The target is a bacterial phosphopantetheine attachment domain, a small helical fold of the carrier protein type. The binder is a 65-residue minibinder.

Target sequence: MTRNEVQEQLQEIFRDVFDDESIELMDEMTADDVEDWDSLSHITLIHEIEAAFNIRFTTKEIIASKNVGEFIDMIERKLS

Starting binder: MSDDEILEIMVNKLRKEPEKIDPRYAIYLFAEVIGEEDSVLTDETFERARKILKKLEKVVKELKQ

The site runs along the target's helix from S39 to E50 and the stretch from R56 to S65, with nonpolar residues such as L40, I43 and I63 among polar and charged ones. The binder meets it with helix 2, helix 3 and the loop between them.

All structures and binding effects here are model predictions, and experiments might show something different. Each mutant is compared with the baseline, the best design up to that point.

## Mutant 1: P23->L

P23->L, in binder helix 2, leaves predicted affinity about the same. Proline rests against target A31, W37 and D38. Leucine trades target A31 for S39 and H42, while binder R24 loses H42, so the old and new contacts may cancel out.

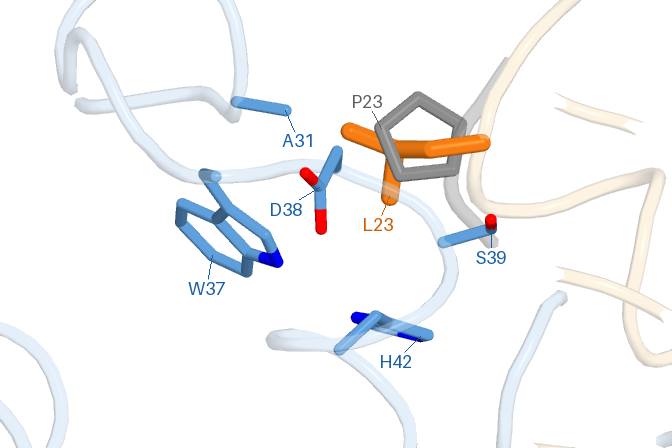
P23->L beside target A31, W37, D38, S39 and H42, with the old side chain gray, the new one orange and target residues blue. Here and below, any dashes link polar atoms that lie close in one sampled model; the discussion ignores those that don't recur across predictions.

## Mutant 2: A31->Y, D38->W, K54->V

Together, A31->Y, D38->W and K54->V give a predicted loss. In the baseline, binder A31 in helix 2 touches target T59, D38 in the loop forms a salt bridge with target K60, and K54 in helix 3 lies against target L40. The mutant cannot be placed reliably. Crowding by the aromatic rings and removal of the charge pair are both possible causes.

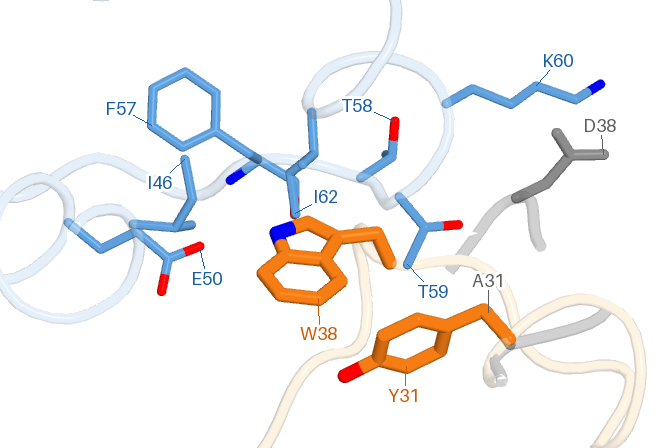
D38->W and A31->Y laid onto the baseline pose, near target F57, T58, T59, K60 and I62.

## Mutant 3: Y28->F, D38->A

The mutant carrying Y28->F and D38->A underperforms in silico. Binder Y28, in helix 2, normally lies across target T59, K60 and I63. Phenylalanine keeps its ring, whereas alanine removes the charge facing target K60. That makes D38->A the likelier cause on chemical grounds, but no dependable structure emerges to support this.

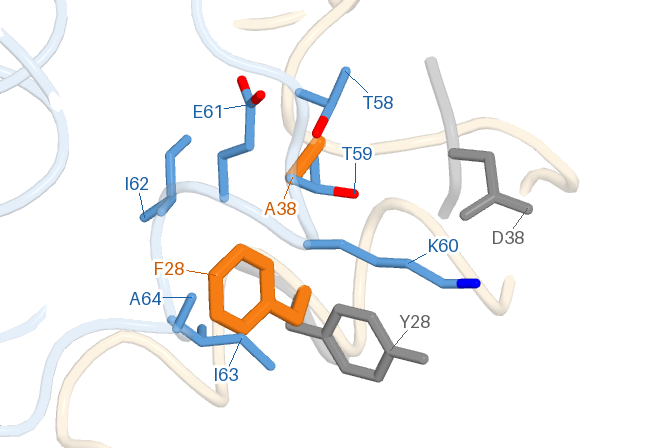
Y28->F and D38->A laid onto the baseline pose, near target T59, K60 and I63.

## Mutant 4: E37->I, F46->Y, R50->H

Predicted affinity is much lower with E37->I, F46->Y and R50->H. The backbone of binder loop residue E37 had hydrogen-bonded to target T59 and K60. In helix 3, F46 had covered target I43 and H47, and R50 had reached target I43 and T44. Histidine may be too short to replace arginine, and isoleucine may reshape the loop, but the binding mode is too uncertain to tell.

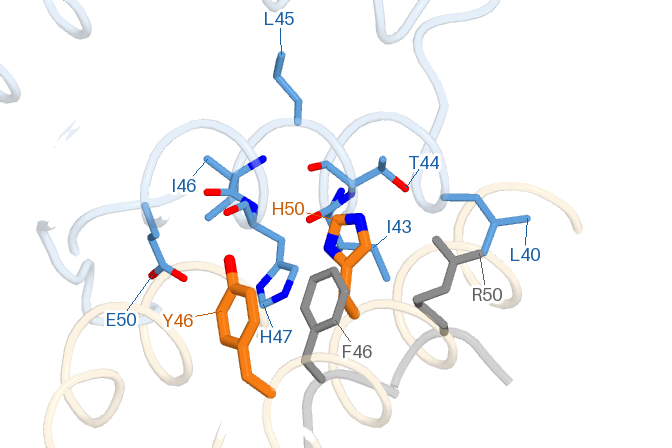
F46->Y and R50->H laid onto the baseline pose, near target I43, T44, H47 and E50.

## Mutant 5: V40->E

V40->E, in the binder loop, makes no appreciable difference in silico. Glutamate leans on target R56 as valine did, and binder I27 picks up target H42. Although the charges are complementary, no salt bridge to the arginine appears, which may be why the acid adds nothing.

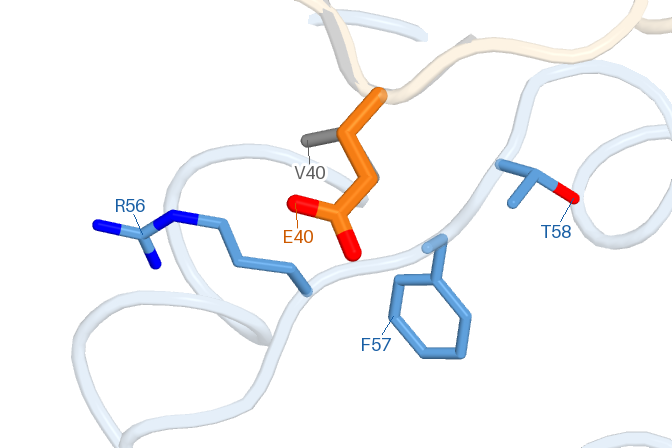
V40->E beside target R56, F57 and T58.

## Mutant 6: V40->S, L41->N, R50->V

A predicted loss follows V40->S, L41->N and R50->V. Binder V40 and L41 had given the loop nonpolar contact with target R56 and T59, respectively, and both become polar. Valine at 50 cannot reproduce arginine's hydrogen bond to target T44. The model finds no convincing arrangement, though the earlier tolerance of glutamate at 40 casts more suspicion on the other two sites.

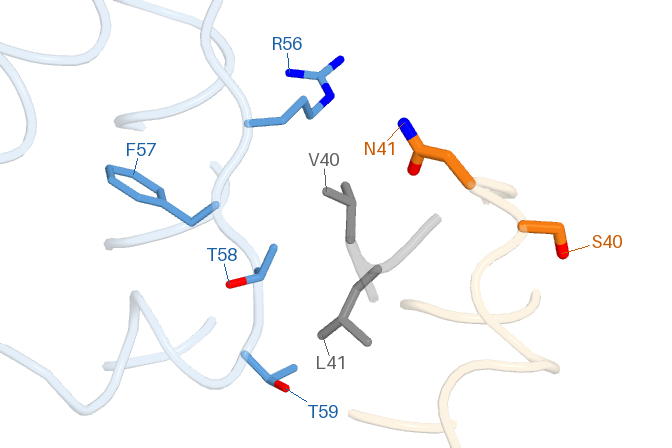
L41->N and V40->S laid onto the baseline pose, near target R56, F57, T58 and T59.

## Mutant 7: Y25->F, A26->R, D43->E

With Y25->F, A26->R and D43->E, predicted affinity holds level. In binder helix 2, either ring at 25 only grazes target I63, while R26 rests on target S39, which alanine hardly reached. In helix 3, the longer E43 turns a marginal contact with target H47 into packing and a hydrogen bond. Binder P23 loses target W37, and the additions bring no net benefit.

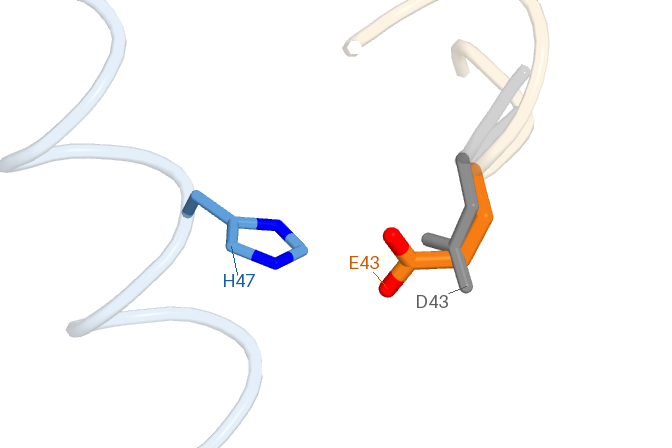
D43->E beside target H47.

## Mutant 8: V40->L

V40->L performs on a par with the baseline in silico. The larger loop residue extends from target R56 to F57 and T58. Meanwhile binder I27 exchanges target I43 for S39, H42 and I62, and binder P23 and R24 lose target W37 and H42, respectively. The interface seems to rearrange without improving.

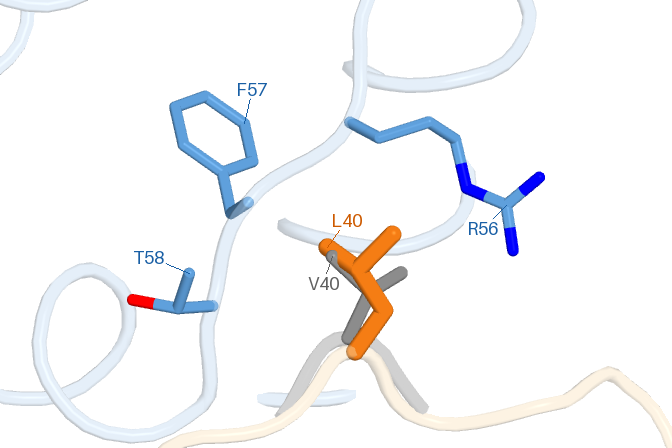
V40->L beside target R56, F57 and T58.

## Mutant 9: E36->F, E37->R, L41->A

Predicted affinity is lower for E36->F, E37->R and L41->A. All sit in the binder loop by target T59, which E36 brushed, E37 bound through its backbone and L41 packed against. Arginine brings positive charge near target K60, and alanine removes most of leucine's surface. Either might unsettle the loop, as might the new ring, but the modelled complex is too doubtful to separate them.

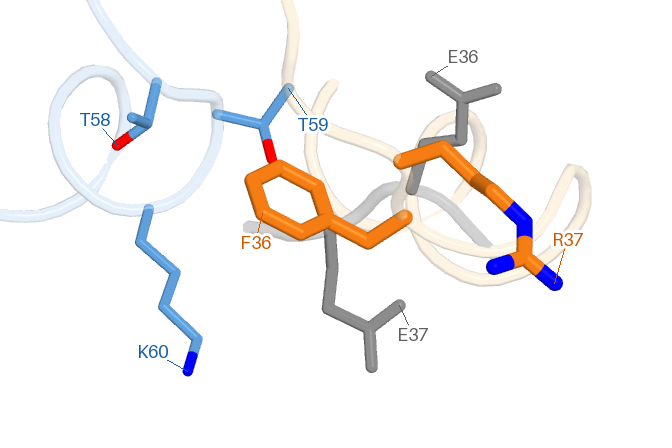
E37->R and E36->F laid onto the baseline pose, near target T58, T59 and K60.

## Mutant 10: A31->I

A31->I, in binder helix 2, gives a predicted gain. Like alanine, isoleucine touches target T59, but it offers more nonpolar surface to the threonine's methyl group and probably fills the space better. The backbones of binder P23 and E36 gain hydrogen bonds to target S39 and T59, respectively, and binder I27 reaches target H42 as R24 leaves it. Binder Y28 releases target T59, and E37 loses its backbone bond to target K60. A31->I is carried forward.

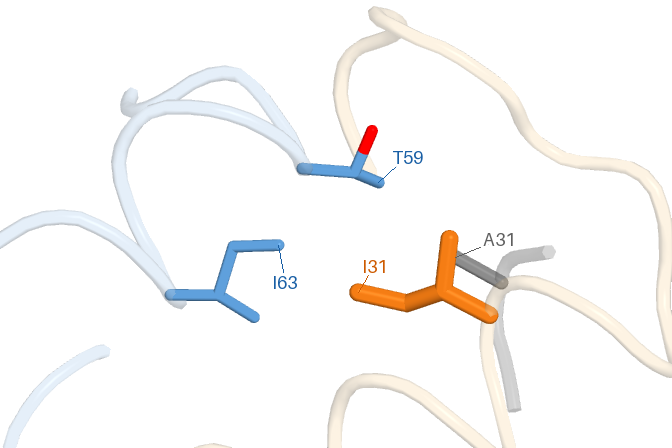
A31->I beside target T59 and I63.

## Mutant 11: I27->W, D38->H

Combining I27->W with D38->H produces a predicted loss. Binder I27, in helix 2, had nestled among target S39, H42, I43 and I63. Tryptophan keeps I43, reaches I62 and makes a backbone hydrogen bond to S39, but gives up H42 and I63. In the loop, histidine at 38 loses aspartate's packing on target K60 and its backbone bond to T59. A poorer fit at either position could account for the result.

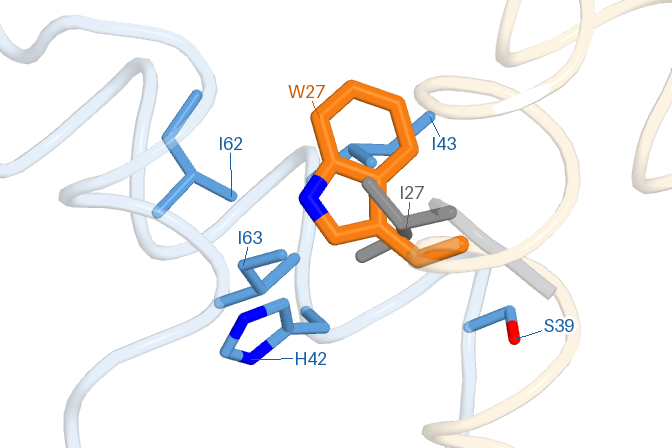
I27->W among target S39, H42, I43, I62 and I63.

## Mutant 12: D38->A, D43->R

D38->A with D43->R underperforms badly in silico. In this baseline, binder D38 sits against target K60 and binder D43 hydrogen-bonds to target H47. The mutant has no trustworthy docked structure. It removes both acids and adds a positive charge, which plausibly suits neither the lysine nor the histidine.

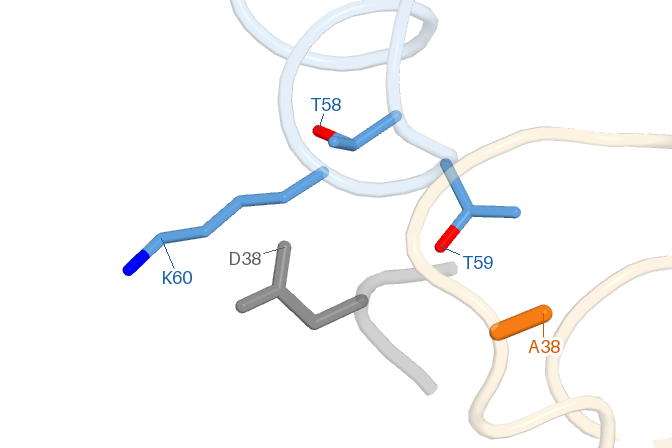
D38->A laid onto the baseline pose, near target T58, T59 and K60.

## Mutant 13: P23->L, F46->Y

The mutant with P23->L and F46->Y outperforms the baseline in silico. Binder Y46 preserves phenylalanine's packing on target I43, I46, H47, E50 and I62 and adds a hydrogen bond to E50, as its hydroxyl allows. Binder L23 swaps target A31 for H42. Elsewhere, binder R50 gains target I43 and R24 loses target I63.

Since P23->L alone was neutral on an earlier baseline, tyrosine is the likelier contributor, although it is not tested alone. Its presence in mutant 4 shows how a losing combination can contain a workable substitution. Both substitutions join the baseline.

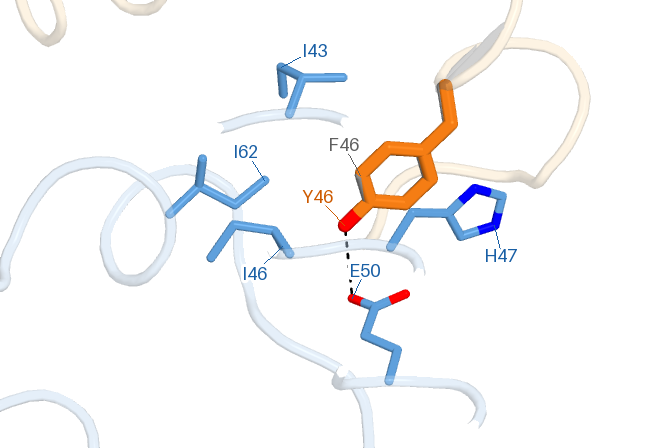
F46->Y against target I43, I46, H47, E50 and I62.

## Mutant 14: E47->K

Predicted affinity is essentially unchanged by E47->K. Neither side chain at this helix 3 position makes lasting contact with the target, which probably explains why a charge reversal is tolerated. Binder L23, R50 and L53 lose some contact with the target, without evident cost.

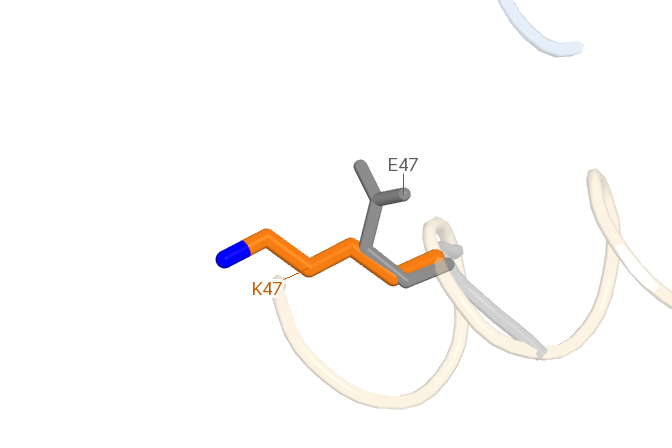
E47->K, with no target residue close enough to be drawn.

## Mutant 15: S39->Q, R50->M

S39->Q and R50->M lower predicted affinity. In the binder loop, Q39 retains serine's backbone hydrogen bonds to target T59. In helix 3, M50 keeps target L40 and I43 and packs on T44 and H47, but lacks arginine's hydrogen bond to T44. Binder Y28, D43 and Y46 also lose packing on target I63, H47 and I62, respectively. The new nonpolar contact may not repay these losses, though glutamine could share the blame.

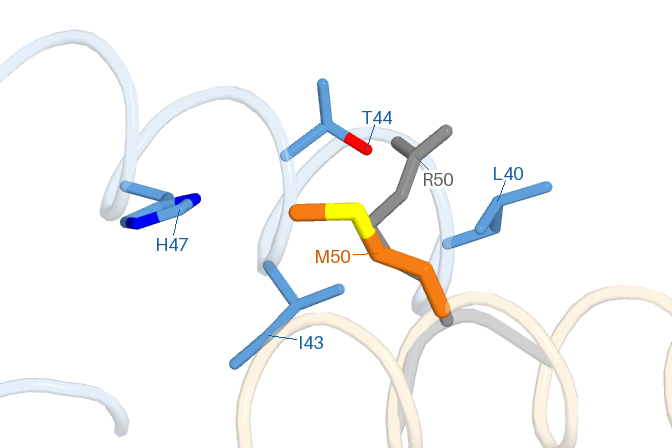
R50->M beside target L40, I43, T44 and H47.

## Mutant 16: D43->E

On its own, D43->E is neutral in silico. Both acids pack on target H47 and hydrogen-bond to it, so the extra methylene appears to offer little. Binder Y46 slips off target I62 and R50 off target I43, with no clear penalty.

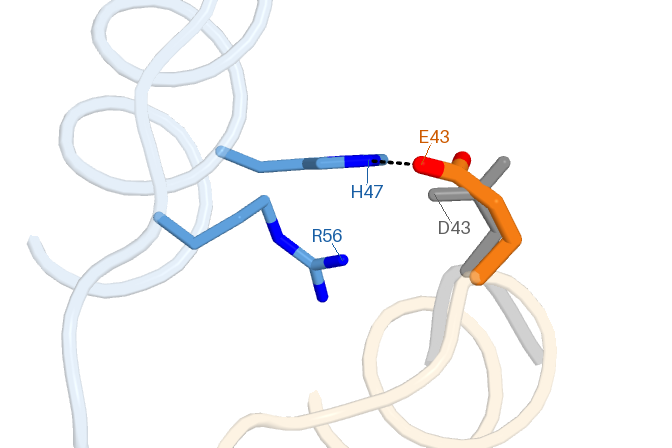
D43->E with target H47 and R56.

## Mutant 17: Y46->N

Y46->N causes a large predicted loss. Binder Y46 had spread across target I43, I46, H47, E50 and I62, and with asparagine the model no longer settles on a pose. Asparagine can form hydrogen bonds but is small and polar. As both phenylalanine and tyrosine are accommodated here, this single substitution suggests that the ring's broad surface anchors helix 3.

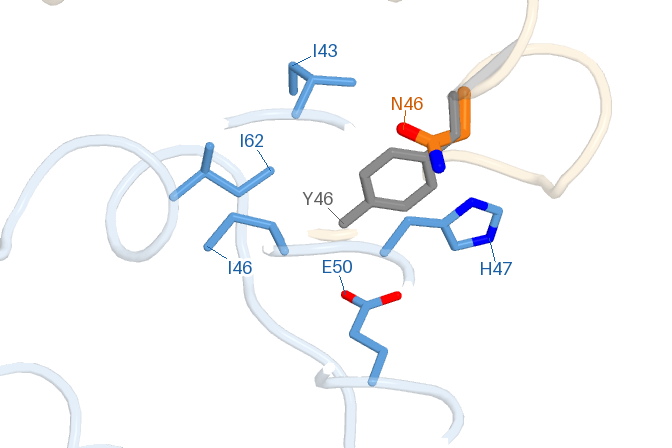
Y46->N laid onto the baseline pose, near target I43, I46, H47, E50 and I62.

## Mutant 18: A26->I, E36->I, D43->E

Predicted affinity is much higher with A26->I, E36->I and D43->E. In helix 2, binder I26 packs on target S39, which alanine only skimmed. In the loop, I36 replaces a backbone hydrogen bond to target T59 with packing, and E43 in helix 3 keeps the bond to target H47. Binder L41 gains a backbone bond to target R56, while L23 and R24 exchange hydrogen bonds for packing on target S39 and I63, respectively.

D43->E alone was neutral on this baseline, which points to one or both isoleucines, perhaps because they bury nonpolar surface compactly. Contact alone seems insufficient, since R26 also reached target S39 in the neutral mutant 7. All three substitutions are kept.

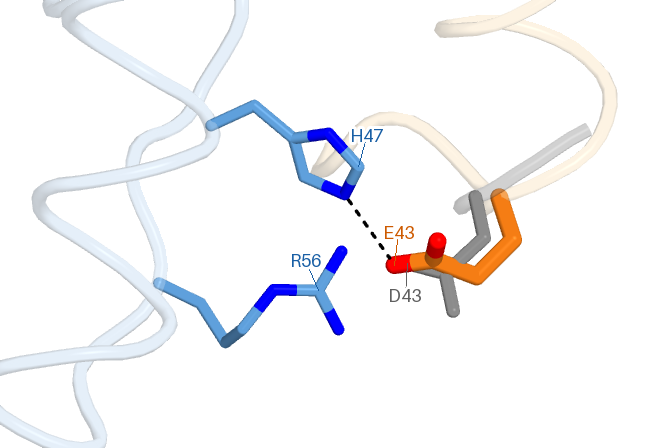
D43->E with target H47 and R56.

## The resulting design

Mutant 18 is the best design overall, with a confidently modelled interface and far higher predicted affinity than the start. It carries P23->L, A26->I, A31->I, E36->I, D43->E and F46->Y.

Final binder: MSDDEILEIMVNKLRKEPEKIDLRYIIYLFIEVIGIEDSVLTEETYERARKILKKLEKVVKELKQ

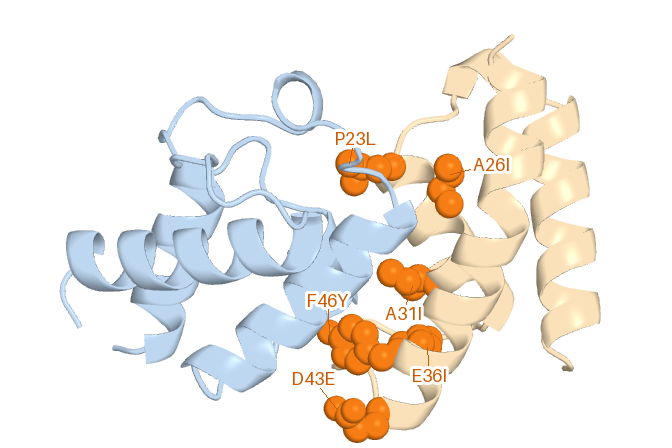
The final complex, with the target pale blue, the binder pale orange and side chains that differ from the start as orange spheres.

## What this target wants

The predictions favor an aromatic ring at binder position 46, over target I43, I46 and H47, with tyrosine adding a hydrogen bond to target E50. They also favor branched nonpolar residues around target T59 and S39. The evidence is direct for binder I31 and shared between I26 and I36. Binder L23, I27 and L53 complete the packing along the target helix.

Among polar contacts, the favored designs keep binder D38 beside target K60, either acid at binder 43 facing target H47, and a backbone bond from binder S39 to target T59. Binder positions 40 and 47 tolerate change without predicted benefit.

The clearest thing to avoid is a small polar residue at binder 46. Every mutant replacing binder E37, D38, L41 or R50 also underperforms in silico, as do those with bulky aromatics at 27, 31 or 36. Those substitutions always come with others, so the predictions favor caution at these positions without establishing the cost of each.